Changing a minibinder against a DUF3861 family protein

The starting design is a helical minibinder of 75 residues, set against a DUF3861 family protein from Gammaproteobacteria.

Target: MKKHQYRITVDYLADRDGSPVEAPPLVFEAPNHDNLFELLEKVRQTHPDISEQDLSRFLIGLKLFSEVCLENRDNAFFSQFSPYVKDIMMTVKGKK

Starting design: SYEQKGPWLDALAAFANWSDPEYLRDVEALLERDLRQAQRDRRHPRSRRELRAIEKVIRQLEEFLREVREARRAQ

Predicted starting complex, target first:
């Protein structure tokens, strides 16, 4: 299945006390069957009362998590989450 | 296992991009392959429990394929 190719970079800027952290960034590739930029724009138009930062964190987190589970259907650790992944997406769509 | 495949198919359907023709084409091919494999496995089940799980998955695959094919025609 062809996927959109993304790279995720996490920069550790400061610890919980506000002290700067000097560490290399965490970098990993995250292919996804969705165009995450188009999806974020669509969700932003549907939920204008939610901040872009909160929507970005929510949507990116959700899509990274769900895609790993879908990619690893024969892995015992990931396959156990399939019912929860379905329920979460049904809630997001407003279909309970 | 076939008991795990049902919940996985549910998750796949929930996260599917139902408006993307290329994605739906790929999903249809995946489901067709899985259906053929399940039909083969149905002939040689390891137990009565496995046979019931296979048959449940076959029904689920057939229903999901019907939905994907309908969505593709509506494109």
């Amino acid at each position: 299945m062809k996927k959109h190719q993304y790279r995720i970079t996490v920069d550790y800027l400061a610890d919980r006390d506000g002290s700067p952290v000097e560490a290399p960034p965490l970098v990993f590739e995250a292919p996804n069957h969705d165009n995450l930029f188009e999806l974020l724009e669509k969700v932003r138009q549907t939920h204008p009362d939610i901040s872009e930062q909160d929507l970005s964190r929510f949507l990116i987190g959700l899509k990274l998590f769900s895609e790993v589970c879908l990619e690893n259907r024969d892995n015992a650790f990931f396959s156990q989450f399939s019912p929860y992944v379905k329920d979460i997406m049904m809630t997001v769509k407003g279909k309970k | 296992s076939y008991e795990q495949k049902g919940p996985w198919l549910d998750a796949l359907a929930a996260f599917a991009n139902w408006s993307d023709p290329e994605y739906l084409r790929d999903v249809e091919a995946l489901l067709e392959r899985d259906l053929r494999q399940a039909q083969r496995d149905r002939r040689h089940p390891r137990s009565r429990r496995e046979l019931r799980a296979i048959e449940k998955v076959i029904r689920q695959l057939e229903e999901f394929l019907r939905e994907v094919r309908e969505a593709r025609r509506a494109q």

The binder's first helix makes most of the contacts. Its P7, W8, A11 and A14 rest on target residues P83, R73, V85 and M89, among others, while its F15 sits amid the target's L62, K63, S66, V85 and M89. Binder D10 forms a salt bridge with target K86. From the second helix, binder Y23 lies against target M1 and H33, and binder D34 pairs with target R73. Every structure and every shift in binding described here is computed, with nothing measured at the bench. Each variant is compared with the parent sequence, the best design up to that point.

1. Problem: What is the binding consequence of P7->Q? Solution: Decline, and the predicted drop is large. In the parent sequence, this first-helix proline packs against target P83. Glutamine replaces a compact ring with a flexible polar chain, but the variant cannot be placed reliably on the target, so the cause remains open.

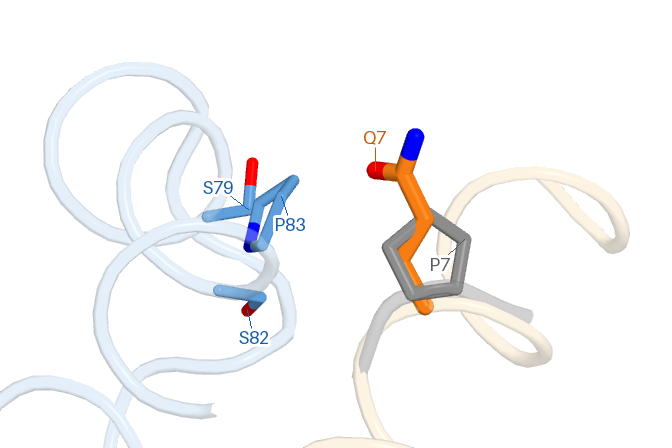
P7->Q near target S79, S82 and P83, with the old side chain gray, the new one orange and target residues blue. Only one of the repeated predictions is pictured each time, with dashes for its possible hydrogen bonds; the discussion ignores those that don't recur across predictions.

2. Problem: If we make L30->H, do we lose affinity? Solution: Yes, predicted affinity falls sharply. Binder L30, in the second helix, only grazes target R73, and no dependable bound structure emerges with histidine. So light a contact hardly explains the loss. Perhaps the leucine helps hold the binder's own helices together.

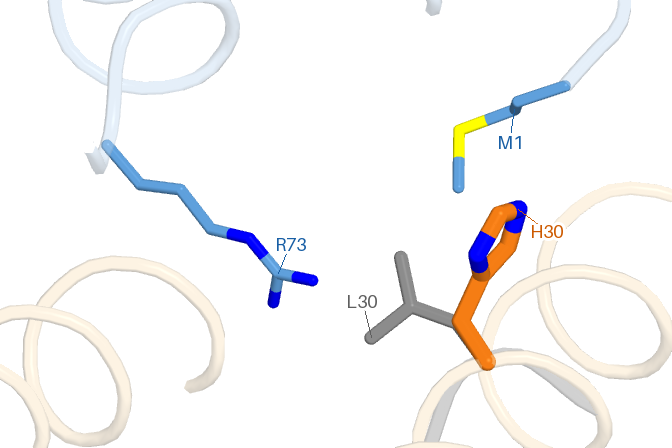
L30->H laid onto the earlier design's pose, with target M1 and R73.

3. Problem: How does P7->Q/N17->D alter the way the binder recognises the target? Solution: Recognition is predicted to worsen. Besides replacing the proline that meets target P83, this variant puts an acid at binder loop position 17, where asparagine hydrogen bonds to target D34. Its placement is uncertain, and the pair alone cannot tell us what each change contributes.

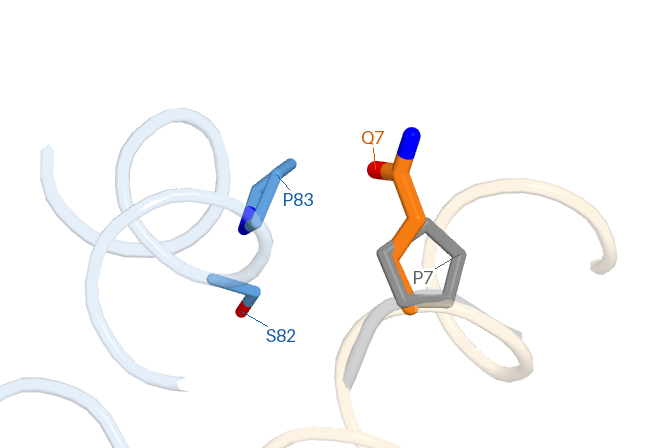
The P7->Q change of the double variant, with target S82 and P83.

4. Problem: Suppose someone swaps in A16->P/E22->D. Is that an upgrade for binding? Solution: No, a major predicted downgrade. Binder A16, in the loop, just brushes target H33, and binder E22, in the second helix, is at the edge of reach of target K2. Proline restricts the backbone, and aspartate is shorter and less suited to helices than glutamate. Either might matter, but there is no trustworthy model of the complex to consult.

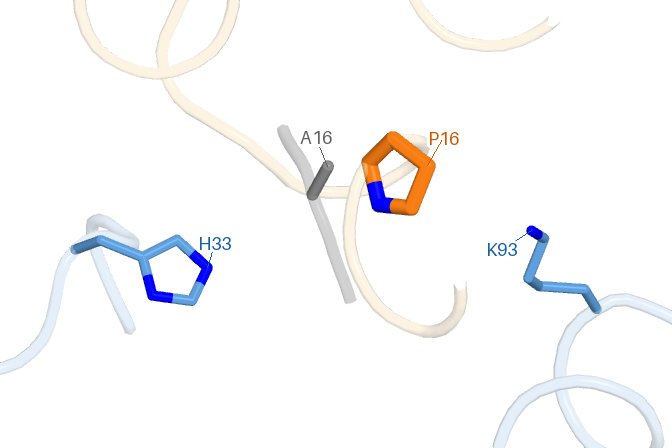
A16->P with target H33 and K93.

5. Problem: If we introduce N17->D alone, should we expect the binder to improve? Solution: No, expect a decline. The amide of binder N17 can donate a hydrogen bond to target D34. Aspartate has nearly the same shape, but normally cannot donate that bond and brings a like charge. Repulsion is a reasonable inference, although the variant's position on the target is unresolved.

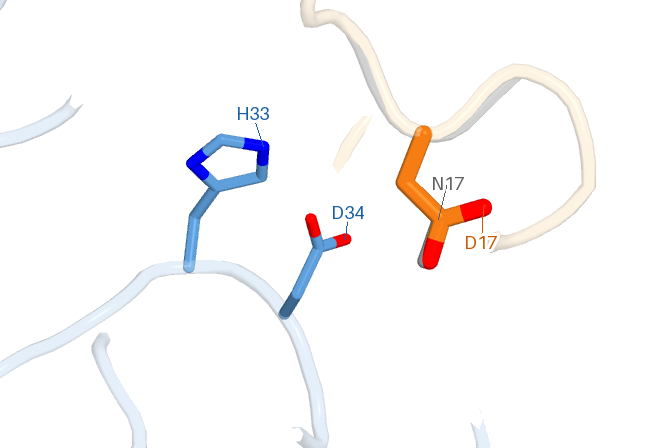
N17->D with target H33 and D34.

6. Problem: What verdict describes the binding consequence of W8->I/F15->M? Solution: Decline, according to the prediction. Binder W8 lies against target R73 and hydrogen bonds to the backbone of target L70, a bond that an isoleucine side chain cannot make. Methionine meanwhile replaces the ring lodged among target K63, S66, V85 and M89. With both first-helix aromatics changed and no clear docking, we cannot apportion the loss.

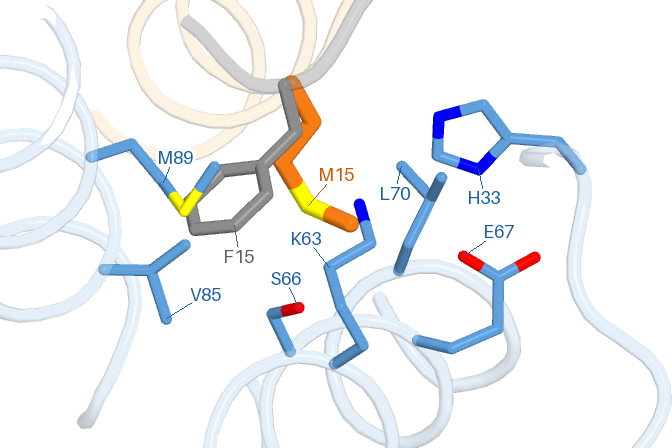
The F15->M change with target H33, K63, S66, E67, L70, V85 and M89.

7. Problem: Does A16->M cost us affinity? Solution: Yes, computed affinity falls. The binder's loop alanine has only a glancing contact with target H33, and the methionine variant settles into no convincing pose. The contacts offer no explanation, though this position may simply suit a small residue.

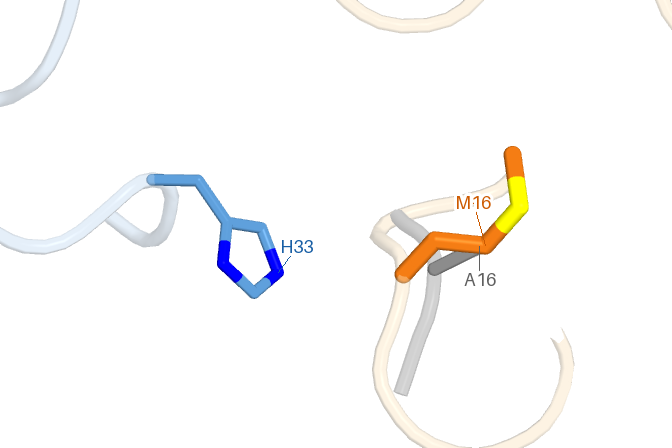
A16->M with target H33.

8. Problem: What does F15->I do to recognition of the target? Solution: Modelled recognition improves. Isoleucine keeps the backbone hydrogen bond to target H33 and the contact with S66. It gives up the ring's packing on target L62, K63 and M89 and leans on H33 and L70, while binder A14 also loses touch with M89. This site apparently does not need a large aromatic, and a smaller side chain may sit more comfortably. F15->I is carried forward.

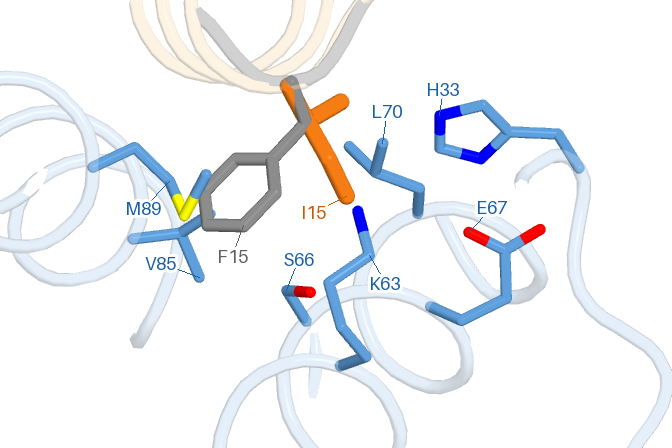
F15->I with target H33, K63, S66, E67, L70, V85 and M89.

9. Problem: Would swapping in A14->W be an upgrade for binding? Solution: No, the prediction is a steep downgrade. Binder A14, late in the first helix, packs on target K86, and its backbone accepts a hydrogen bond from target K93. Alanine allows a close approach that tryptophan may block. Crowding remains an inference, since the variant yields no credible bound arrangement.

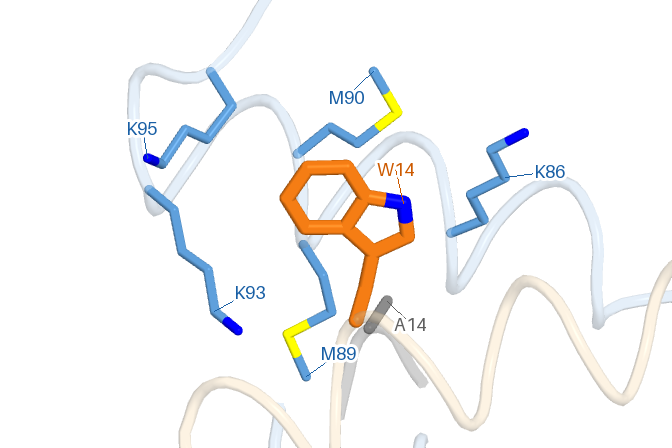
A14->W with target K86, M89, M90, K93 and K95.

10. Problem: With Y23->L, should we expect a better binder? Solution: No, expect no meaningful change. Leucine at this second-helix position rests on target M1 and H33 just as tyrosine does, suggesting that nonpolar bulk is enough. Elsewhere, binder I15 trades its contacts with target H33 for packing on V85 and a backbone bond to K93, and binder N17 loses its bond to target D34. The parent sequence keeps Y23.

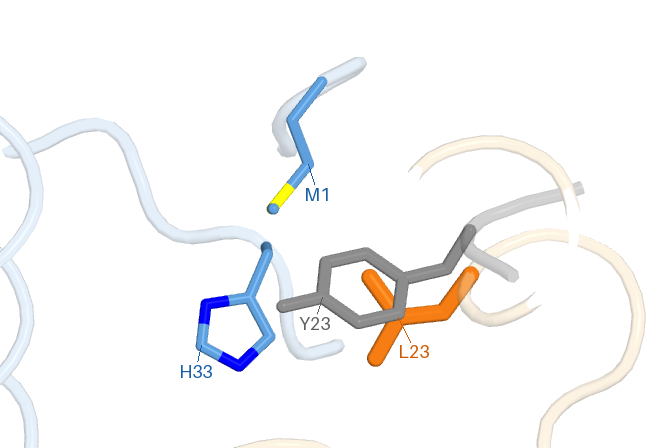
Y23->L with target M1 and H33.

11. Problem: Sum up the binding consequence of Q4->R/K5->L. Solution: Improvement, as modelled. Near the start of the first helix, binder Q4 hydrogen bonds to target S79, whereas arginine only skims A76 and S79. Binder K5 holds a positive charge close to target R73, whereas leucine packs against that arginine. Exchanging repulsion for packing is a plausible source of the gain, but neither change is tested alone. Both enter the parent sequence.

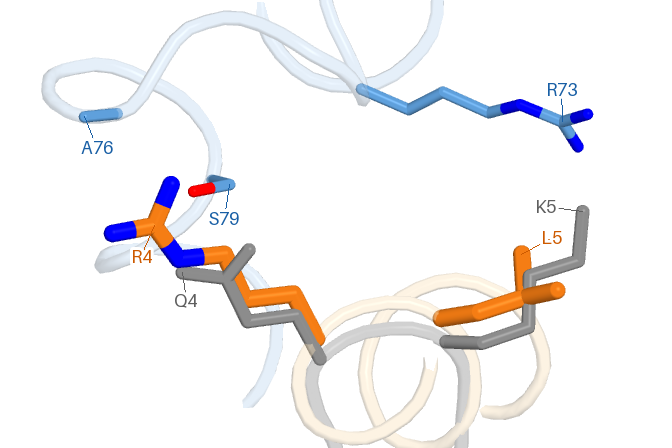
Q4->R/K5->L with target R73, A76 and S79.

12. Problem: If we make L5->E/D26->N, is affinity lost? Solution: Yes, predicted affinity drops a long way. Binder E5 forms a salt bridge with target R73, but it replaces the leucine's packing and comes close to the like charge of target D74. In the second helix, binder N26 still rests on target M1, now without a charge. Binder I15 also loses contact with target S66. We cannot separate the two changes, but a new salt bridge is no guarantee of a gain.

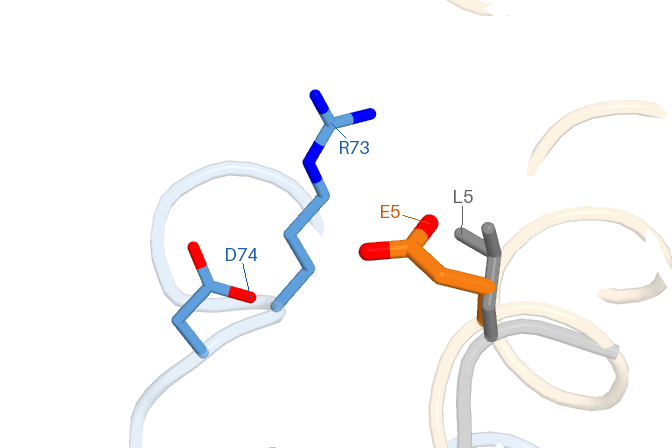
The L5->E change with target R73 and D74.

13. Problem: How does the binder's D34->N change affect recognition? Solution: Recognition worsens in the prediction. The salt bridge from this second-helix residue to target R73 becomes a neutral hydrogen bond, and new packing of binder R4 on target S79 does not make up the difference. Because aspartate and asparagine are so close in shape, the negative charge is probably what counts.

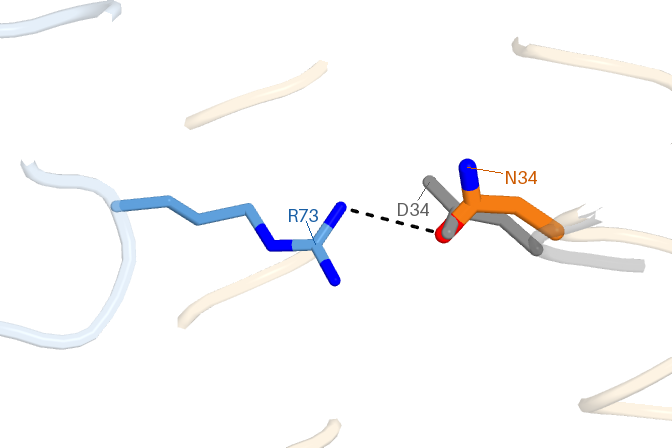
Binder change D34->N with target R73.

14. Problem: Suppose we swap P7->Q into the present parent sequence. Is that an upgrade? Solution: No, the prediction is more of a wash. Glutamine packs on target P83 as proline does. Binder R4 gains contact with target Q80, while binder L5 and L12 lose theirs with target R73 and L70. The same change is very costly in the starting design, so its effect seems to depend on the rest of the interface. P7 stays.

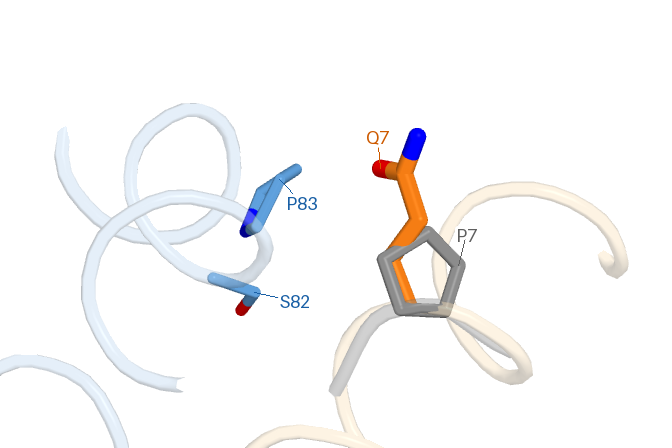
P7->Q with target S82 and P83.

15. Problem: If we introduce I15->D, should we expect the binder to improve? Solution: Yes, a large improvement is expected. Aspartate forms a salt bridge with target K63 and a hydrogen bond with S66. It keeps the backbone bond to H33 and the packing on L70, and touches M89 in place of V85 and H33. Binder A16 gains a backbone bond to target K93, and binder D26 bonds to the backbone of target K2. Target D34 and E67 are nearby, but the new pairings apparently outweigh their repulsion. The site seems to hold polar partners that phenylalanine and isoleucine leave unused. I15->D is carried forward.

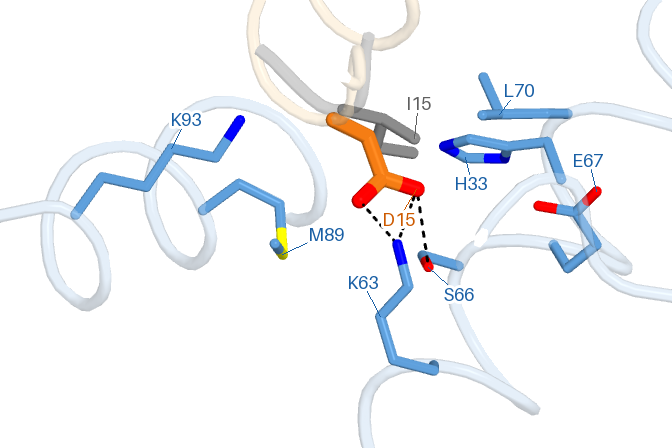
I15->D with target H33, K63, S66, E67, L70, M89 and K93.

16. Problem: What is the binding consequence of D10->E? Solution: None, as far as the prediction can tell. Either acid at this first-helix position packs on target K86 and forms a salt bridge with it. The flexible lysine presumably accommodates the extra length. The parent sequence keeps D10.

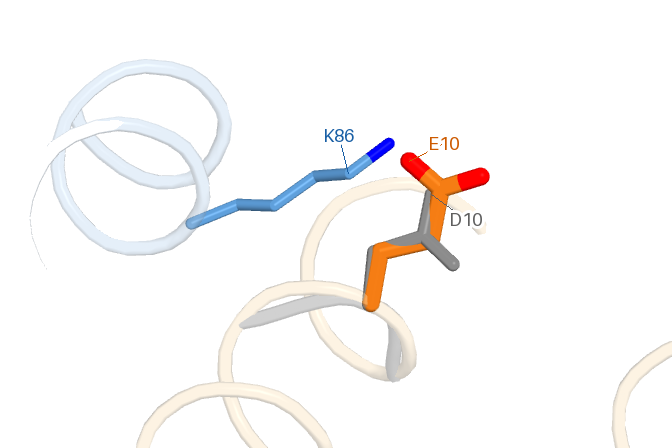
D10->E with target K86.

The best design overall carries Q4->R/K5->L/F15->D. It is predicted to bind far better than the starting design, and its interface is modelled with confidence.

Final design: SYERLGPWLDALAADANWSDPEYLRDVEALLERDLRQAQRDRRHPRSRRELRAIEKVIRQLEEFLREVREARRAQ

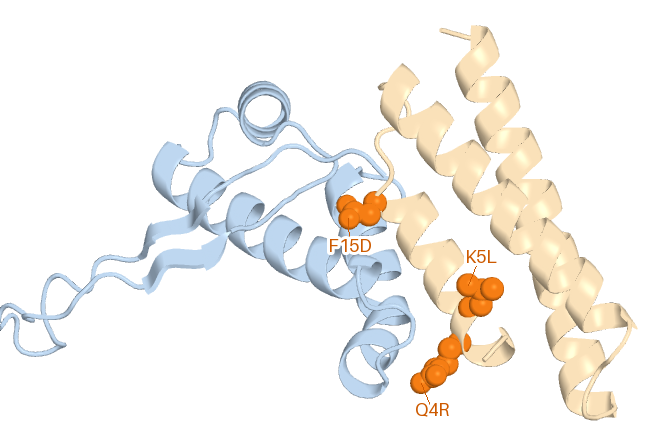
The whole final complex, with the target pale blue, the binder pale orange and side chains that differ from the start as orange spheres.

What does this target want from a binder? The predictions favor aspartate at binder position 15, paired with target K63 and S66, over isoleucine or phenylalanine. Around target R73 they favor an acid at binder position 34, with W8 and L5 packed alongside, though the support for those two comes from paired changes. Either acid serves at binder position 10 opposite target K86, and tyrosine or leucine serves at 23 against target M1 and H33. They also favor keeping the binder's small A14 and A16, its neutral N17 opposite target D34, and its L30.

The predictions argue against bulk at binder positions 14 and 16, an acid at 17, histidine at 30 and removal of the charge at 34, as well as the pairs A16->P/E22->D, W8->I/F15->M and L5->E/D26->N. Proline is the safer choice at binder position 7, since glutamine is tolerated there in one background and not in another.